A binder for this site on a HEPN domain-containing protein from Chloroflexota has to satisfy a chemically mixed surface. The target's helices present arginines beside methionine, valine and tyrosine, so positive charge and nonpolar surface must be accommodated close together, while an adjoining loop adds further polar groups. The starting design was a 64-residue minibinder with two strands and two helices.

Target sequence: MNSRHTWQQEYQSEIEHAELARLNGNAGMARVCARRAAGIVIGEYLARHGYSKLTHSAYDRIALFNRLPEVDQGLKIIAQHFLLKVNKNHEFAQDLDLIKDAQILKKTLLTNEN

Starting binder sequence: MKTLKEKDKEIEEEILKFAKENGVKVKGLDVAVDEKNVIAIDFIEGDSDYVEEFYEIAKKVLKQ

Co-folded model of the target and the binder:
């Protein structure tokens, strides 16, 4: 039992699932899992910074994250990619890599907060 | 026989139908299914109290 690393295990599981899904040509699964991975990262970051009454809404978490003055604007822009609807009929209007976006958030936000 | 895309679409339609009929908020619903019928559901905004019901709806669609 290792509750100390629960968010890391969940994050890693979602990223690995996303990568496998992309390799297998299942773009929808890859995007859903990448969004869930980003939600884990942002949620953990907010919890570490005293926001213990978090909702489960991705929109609410990202809105709160975007209001934090200490967060770099580039990271806020990356987080907003996860508010775009994952496309069932066509791709994003932009050429976005949500798996890479989630990994950037994790590396930048949580490495310095260990 | 249904493709993965057809399964995703059918599940999405049934969840949205349920949400509309029951006054349940959900925006940006995203459903994915793989070859082993593993289901992933996410949404941008919504009543997370109903996430388990969304999964039950998905399971029913896949069981047919």
């Amino acid at each position: 039992m290792n509750s100390r690393h629960t968010w890391q295990q969940e994050y890693q599981s979602e990223i690995e699932h996303a990568e496998l899904a992309r390799l297998n040509g299942n773009a929808g699964m890859a995007r859903v899992c990448a969004r869930r991975a980003a939600g884990i990262v942002i949620g953990e970051y907010l919890a570490r910074h005293g926001y213990s009454k978090l909702t489960h809404s991705a929109y609410d978490r990202i809105a709160l994250f975007n209001r934090l003055p200490e967060v770099d604007q580039g990271l806020k822009i990356i987080a907003q990619h996860f508010l775009l609807k994952v496309n069932k009929n066509h791709e994003f209007a932009q050429d976005l890599d949500l798996i890479k976006d989630a990994q950037i958030l994790k590396k930048t936000l949580l490495t310095n907060e260990n | 026989m249904k493709t993965l895309k057809e399964k995703d679409k059918e599940i999405e339609e049934e969840i949205l139908k349920f949400a509309k009929e029951n006054g349940v908020k959900v925006k940006g619903l995203d459903v994915a299914v793989d070859e082993k019928n593993v289901i992933a559901i996410d949404f941008i905004e919504g009543d997370s109290d109903y996430v388990e019901e969304f999964y039950e709806i998905a399971k029913k669609v896949l069981k047919q």

All structures, and every gain, loss or lack of change described here, were computed rather than measured. Each round altered the best binder so far, called the parent, and was compared with it.

## Round 1: Glu45→Val

Glu45, in a binder loop, lay against the target's Tyr59. Replacing it with valine weakened predicted binding, and the change was dropped. The variant could not be placed reliably on the target, so no new contacts could explain the loss.

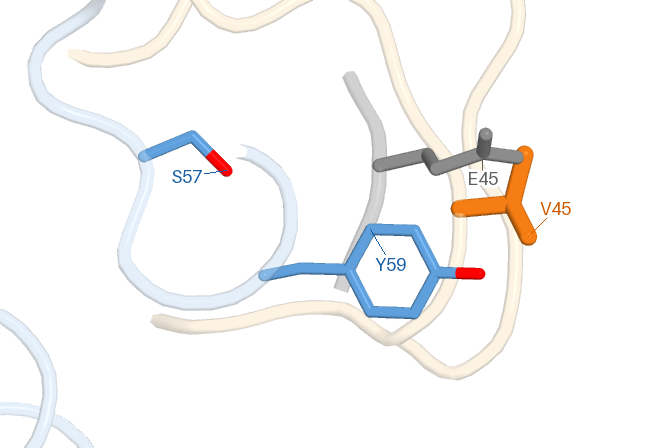
Glu45→Val with the target's Ser57 and Tyr59, showing the old side chain in gray, the new one in orange and target residues in blue. Each close-up shows one of several predicted models, with close polar atoms joined by dashes; the discussion ignores those that don't recur across predictions.

## Round 2: Glu12→Phe

In the binder's first helix, Glu12 had no lasting contact with the target. With phenylalanine there, predicted affinity increased, and the variant became the parent. The ring rested on the target's Val86 and His90, probably giving these loop residues a broad nonpolar partner that glutamate could not provide. Along the same helix, Lys5 gained a salt bridge to the target's Glu91, and Asp8 reached its His90.

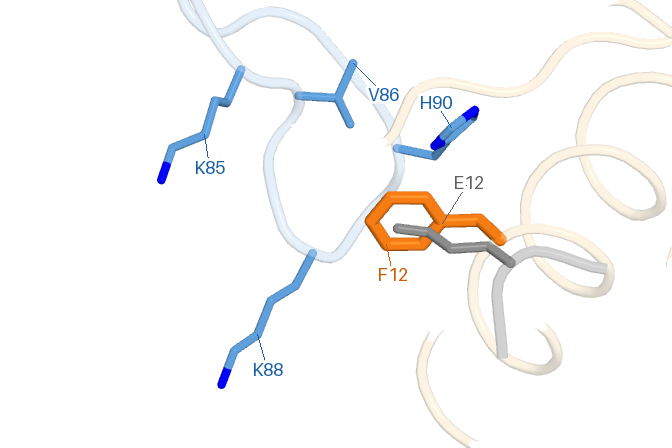
Glu12→Phe with the target's Lys85, Val86, Lys88 and His90.

## Round 3: Gly28→Leu

The binder's Gly28, in the first strand, only grazed the target's Arg35 and Lys85. Predicted binding was stronger with leucine, which was carried forward. Leu28 made no persistent target contact itself, but the binder's Leu29 now met the target's Arg35 and Tyr59, and Leu4 met its Asn26. Some packing was lost, including that of Phe12 on the target's Val86. The benefit may have been indirect, since replacing a flexible glycine can steady a strand.

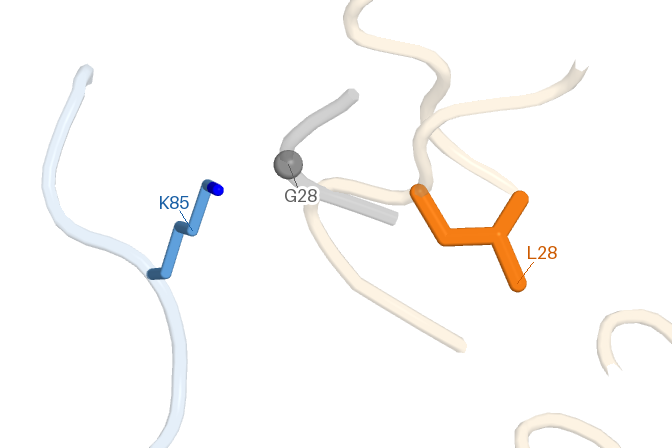
Gly28→Leu with the target's Lys85.

## Round 4: Asp8→His + Ala40→Tyr

Asp8, in the binder's first helix, touched the target's His90, and Ala40, in the second strand, touched its Met29 and Val32. Together the changes increased predicted affinity, and both entered the parent. His8 stayed against His90, while Tyr40 kept alanine's partners and extended to the target's Arg36. The binder's Leu29 gained packing on the target's Leu83 and a backbone hydrogen bond with its Val86, which Phe12 also touched again. The binder's Asp42 lost a salt bridge to Arg36. This round alone could not divide the credit between the changes.

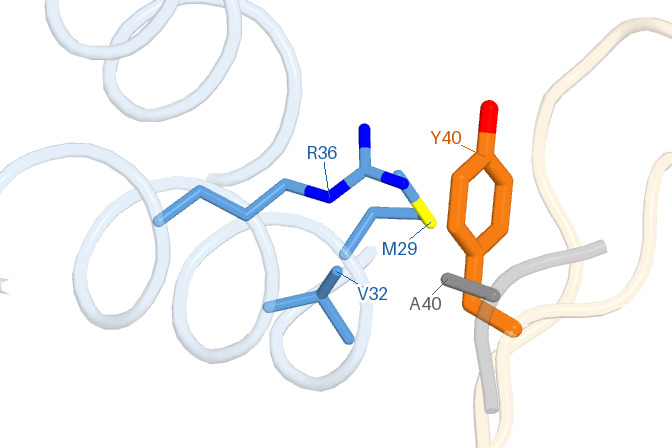
Ala40→Tyr with the target's Met29, Val32 and Arg36.

## Round 5: His8→Asp

The binder's His8, which lay against the target's His90, was returned to aspartate. Predicted binding was much weaker, and histidine was retained. Asp8 still touched His90, so the difference presumably lay in the quality of the contact: an imidazole offers a neighbouring ring a flat, largely neutral face, whereas a carboxylate is small and costly to strip of water.

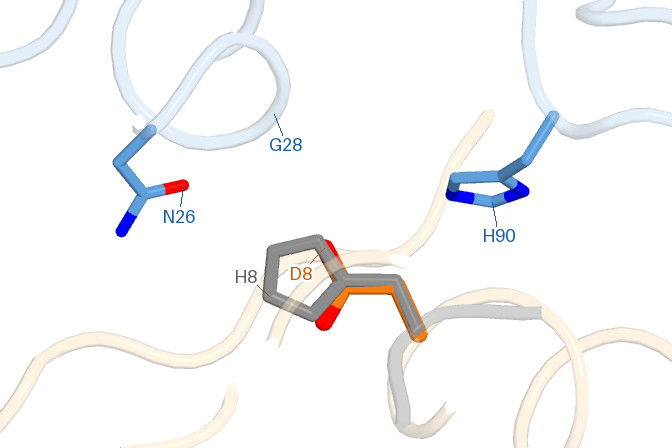
His8→Asp with the target's Asn26, Gly28 and His90.

## Round 6: Lys7→Leu + Tyr40→Ala

Lys7, in the binder's first helix, had no regular target partner, while Tyr40 covered the target's Met29, Val32 and Arg36. Predicted affinity was about the same after both changes, and the parent stood. Leu7 also stayed clear of the target, and Ala40 no longer reached Arg36. The binder's Asp30 lost its salt bridge to the target's Arg35, while Leu29 and Asp42 gained packing on that arginine. Gains and losses may have offset each other.

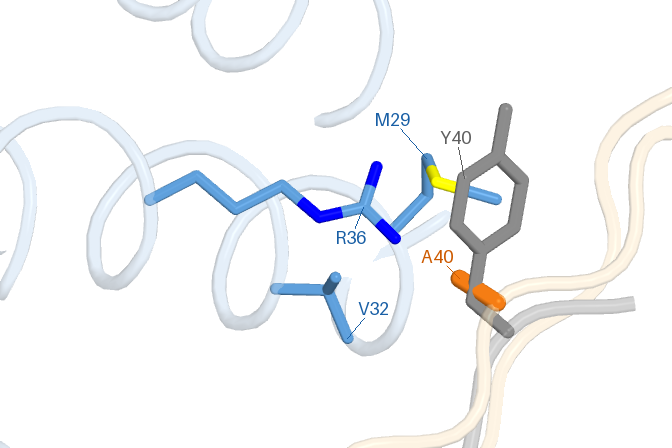
Tyr40→Ala, one of the paired changes, with the target's Met29, Val32 and Arg36.

## Round 7: Tyr40→Ala

Here the binder's Tyr40, spanning the target's Met29, Val32 and Arg36, was shortened to alanine on its own. A large decrease in predicted affinity followed, and tyrosine stayed. Contact with Arg36 disappeared, and the binder's Leu29 and Asp34 left the target's Leu83 and Met29, respectively. The ring probably helped by covering both nonpolar surface and the arginine side chain, although the contacts did not explain why its removal had been tolerated alongside Leu7.

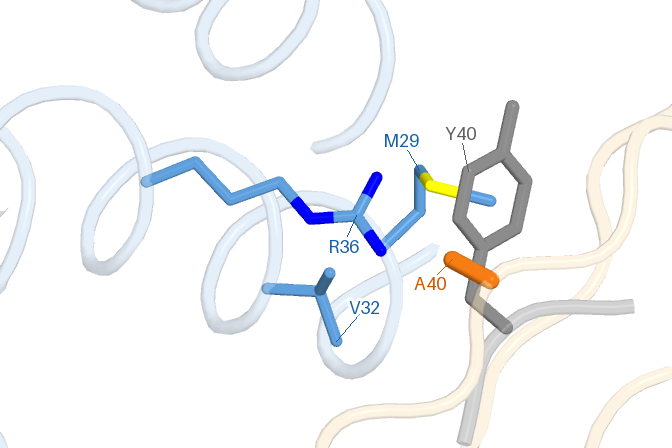
Tyr40→Ala with the target's Met29, Val32 and Arg36.

## Round 8: Val31→Asn

Val31, in the binder's first strand, hydrogen-bonded through its backbone to the target's His90. Asparagine made predicted binding far weaker and was not kept. No dependable arrangement of the complex emerged. Valine favors strands much more than asparagine does, so the change may have unsettled the backbone that made the bond.

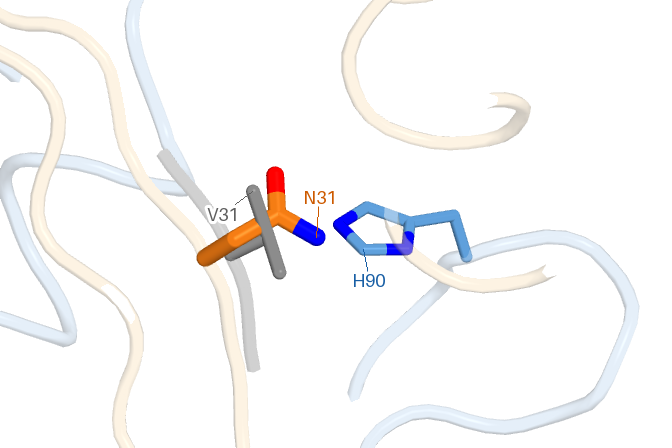
Val31→Asn with the target's His90, the variant being overlaid on the parent's pose.

## Round 9: Val33→Glu

Further along that strand, the backbone of Val33 formed a hydrogen bond with the target's Asn26. Predicted affinity decreased sharply with glutamate, leaving the parent in place. The variant's position on the target was uncertain. One possibility is that valine supported the binder's own fold, where a charged side chain fitted poorly.

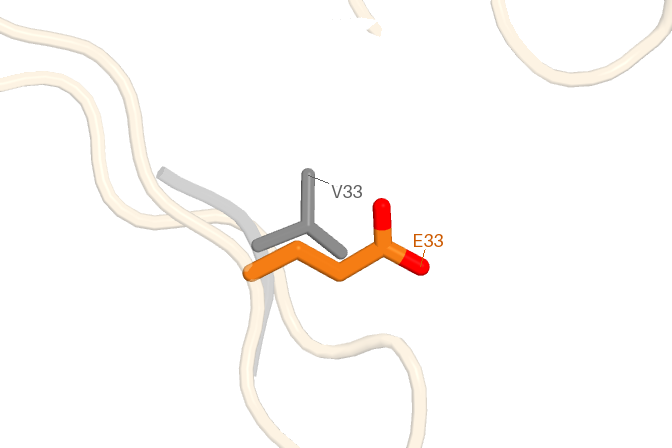
Val33→Glu, with no target residue near enough to be drawn.

## Round 10: Lys7→Leu

The binder's Lys7, which lacked a steady target contact, was changed alone. Predicted binding was essentially unchanged, and lysine remained. Leucine found no partner on the target either, as would suit a position outside the interface. Its neutrality left the difference between rounds 6 and 7 unresolved.

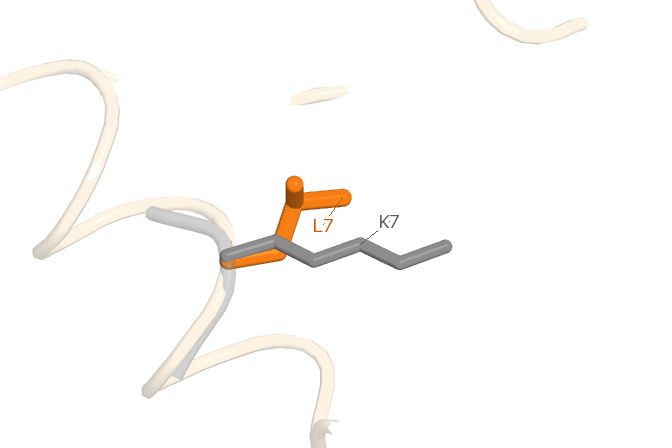
Lys7→Leu, with no target residue close enough to appear.

## Round 11: Glu35→Gln

Glu35, in a binder loop, brushed the target's His17. Glutamine made little difference to predicted affinity and was not adopted. It had no sustained target contact, suggesting that neither the negative charge nor the light touch on His17 contributed much.

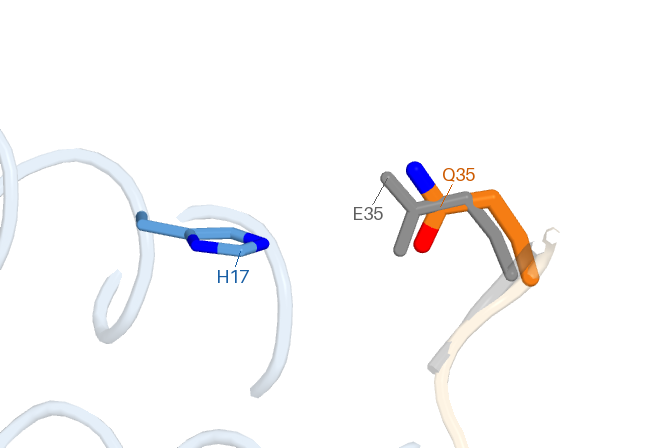
Glu35→Gln with the target's His17.

## Round 12: Glu35→Leu

The same loop glutamate, at the fringe of the target's His17, was next replaced by leucine. Predicted binding was considerably weaker, and the change was discarded. Leu35 only skimmed the target's Asn24, and the binder's Asp30 lost packing on the target's Arg35. Since glutamine had been tolerated, this loop position probably needed polarity more than charge, with little surface nearby to bury a leucine.

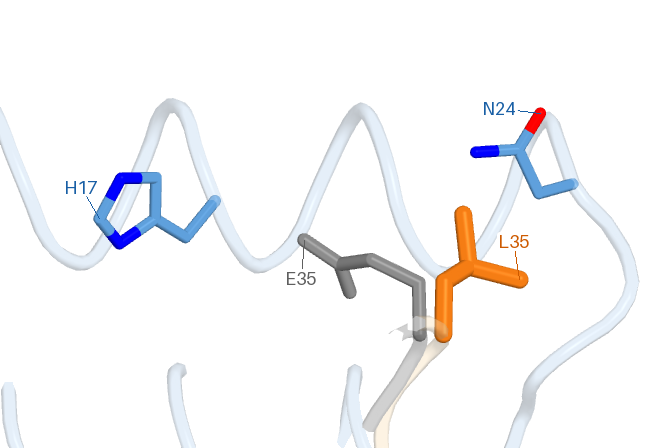
Glu35→Leu with the target's His17 and Asn24.

## Round 13: Asp30→Glu

From the binder's first strand, Asp30 formed salt bridges with the target's Arg31 and Arg35, packed against the latter and hydrogen-bonded to its His90. Lengthening it to glutamate decreased predicted affinity, so aspartate was kept. Glu30 preserved the salt bridges but packed on the target's Gly28 and Arg31 instead, and lost the bond to His90. The extra methylene apparently moved the carboxylate from the position where it could serve the arginines and the histidine at once.

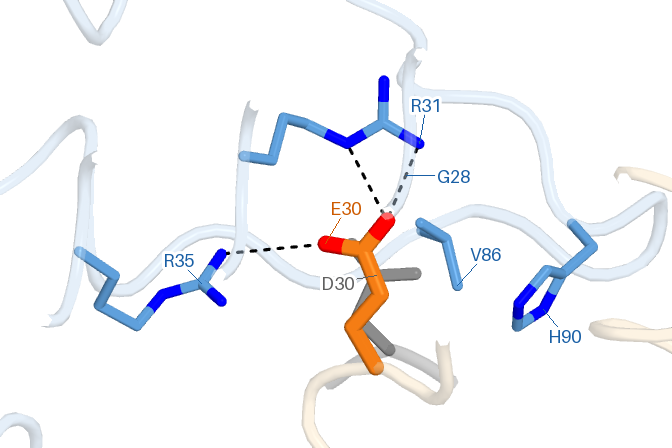
Asp30→Glu with the target's Gly28, Arg31, Arg35, Val86 and His90.

## Round 14: Ala32→Ser

Ala32, also in the first strand, sat against the target's Gly28 and Met29. With serine, predicted binding was much weaker, and the parent was unchanged. Ser32 hydrogen-bonded to the backbone of the target's Gly28 but lost contact with Met29. The new bond probably did not repay the cost of burying a hydroxyl and giving up nonpolar packing.

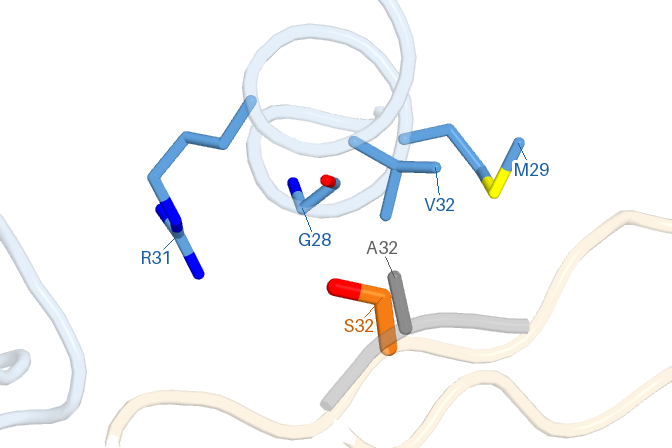
Ala32→Ser with the target's Gly28, Met29, Arg31 and Val32.

## Round 15: Glu14→Leu + Tyr40→Ala

Glu14, in the binder's first helix, made no consistent target contact, whereas Tyr40 lay across the target's Met29, Val32 and Arg36. The pair of changes decreased predicted affinity, and neither was retained. Leu14 stayed away from the target, and Ala40 again fell short of Arg36. Loss of the ring was the likelier cause, given round 7, but Glu14→Leu was never tested alone.

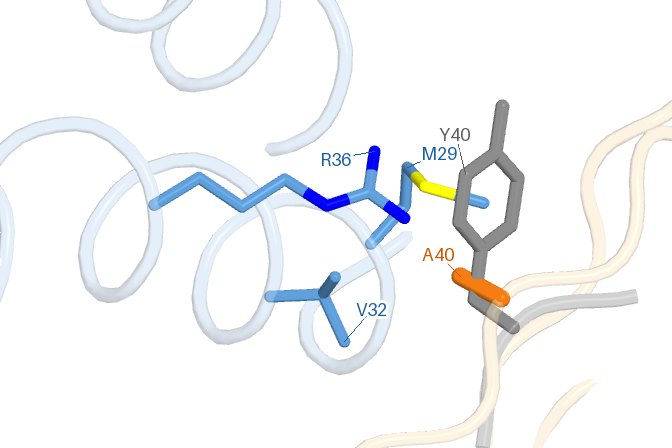
Tyr40→Ala, one change of this pair, with the target's Met29, Val32 and Arg36.

## Round 16: Lys7→Leu + His8→Asp

Of these neighbours in the binder's first helix, Lys7 had no stable target partner and His8 touched the target's His90. Predicted binding became far weaker, and the variant was set aside. Leu7 remained out of contact, while Asp8 still met His90. The result matched that of His8→Asp alone, pointing again to loss of the imidazole.

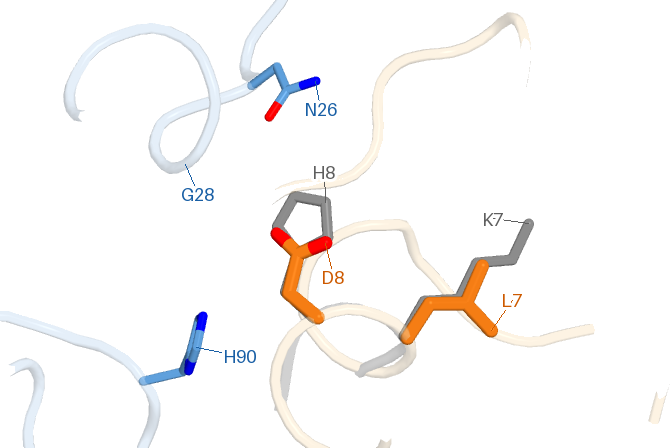
Lys7→Leu + His8→Asp with the target's Asn26, Gly28 and His90.

## Round 17: Ala32→Glu

The binder's Ala32, lying against the target's Gly28 and Met29, was exchanged for glutamate. Predicted affinity decreased greatly, and alanine stayed. The complex could not be modelled with confidence. A long, charged side chain may have had no room so near the target's helix, despite the arginines nearby.

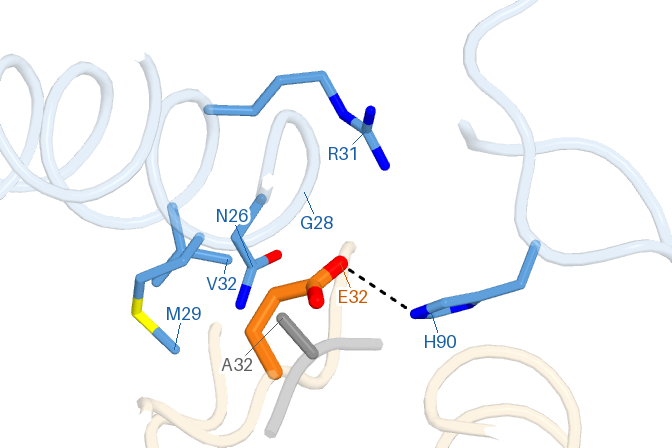
Ala32→Glu with the target's Asn26, Gly28, Met29, Arg31, Val32 and His90.

## Round 18: Ala32→Gln

Glutamine was then placed at the binder's Ala32, opposite the target's Gly28 and Met29. Predicted binding was far weaker, and this change too was dropped. Again no reliable pose was obtained, so charge alone seemed unlikely to explain the glutamate result. Serine, glutamate and glutamine are all larger and more polar than alanine, consistent with a tight, nonpolar contact.

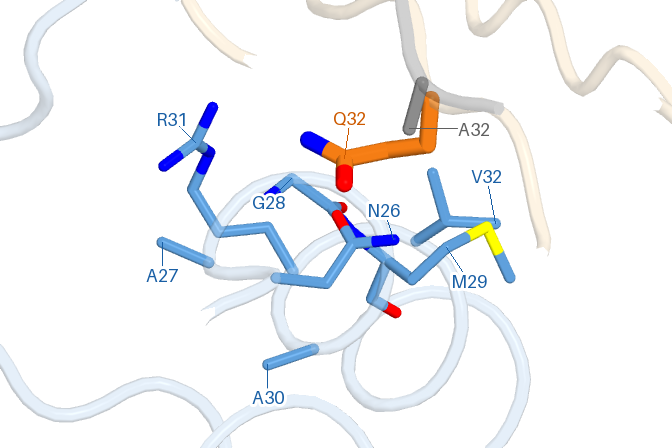
Ala32→Gln overlaid on the parent's pose, with the target's Asn26, Ala27, Gly28, Met29, Ala30, Arg31 and Val32.

## Round 19: Tyr40→Leu

The binder's Tyr40, in contact with the target's Met29, Val32 and Arg36, was replaced by leucine. There was a large decrease in predicted affinity, and tyrosine was retained. Leu40 reached the same partners, but the binder's Asp30 lost its salt bridge to the target's Arg35, and Leu29 left its Leu83. Nonpolar bulk alone seemed insufficient; a flat aromatic ring may lie better along an arginine and seat the strands more favorably.

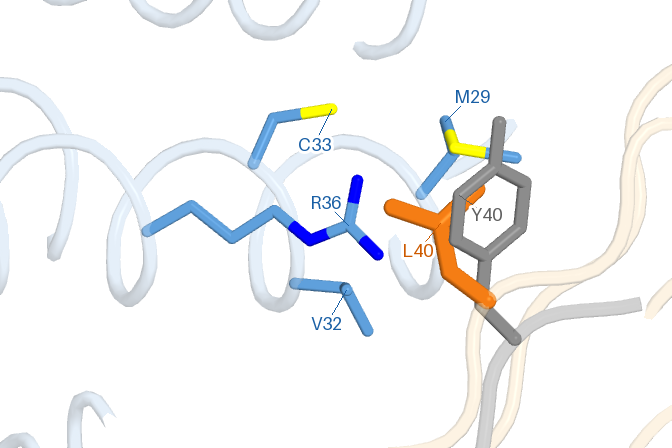
Tyr40→Leu with the target's Met29, Val32, Cys33 and Arg36.

The best design overall was the parent established in round 4, carrying Asp8→His + Glu12→Phe + Gly28→Leu + Ala40→Tyr. Its predicted binding was far stronger than that of the starting design, and its interface was modelled with confidence.

Final binder sequence: MKTLKEKHKEIFEEILKFAKENGVKVKLLDVAVDEKNVIYIDFIEGDSDYVEEFYEIAKKVLKQ

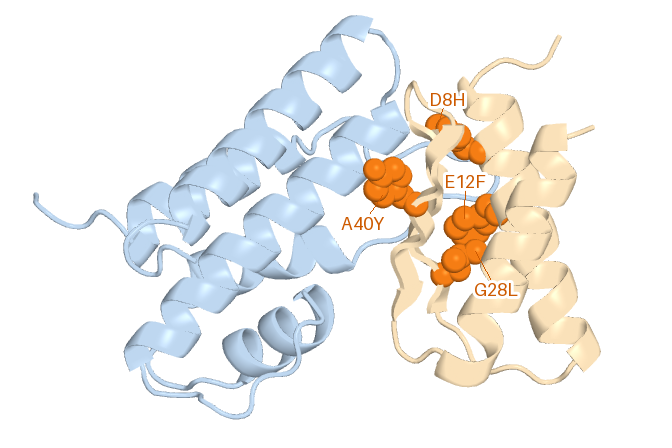
The whole final complex, with the target in pale blue, the binder in pale orange and the side chains that differ from the start as orange spheres.

Against this target, the predictions favored rings at binder positions 8 and 12, with histidine against the target's His90 and phenylalanine across its Val86 and His90. They also favored tyrosine at position 40, over the target's Met29, Val32 and Arg36, although one paired change tolerated its loss. The first strand carried much of the remaining interface. There the preferred residues were a short acid at position 30 for the target's Arg31, Arg35 and His90, alanine at 32 against its Gly28 and Met29, and valines at 31 and 33, whose backbones bonded to the target. Leucine was preferred to glycine at binder position 28, beside the Leu29 that lay against the target's Tyr59, Leu83 and Lys85.

The predictions disfavored aspartate at binder position 8, a longer acid at 30, polar replacements at 31 to 33, leucine at 40, and the nonpolar substitutions tried at loop positions 35 and 45. Keeping a contact or a charge was often not enough, and the modelled site appeared to reward side chains of the appropriate length and shape.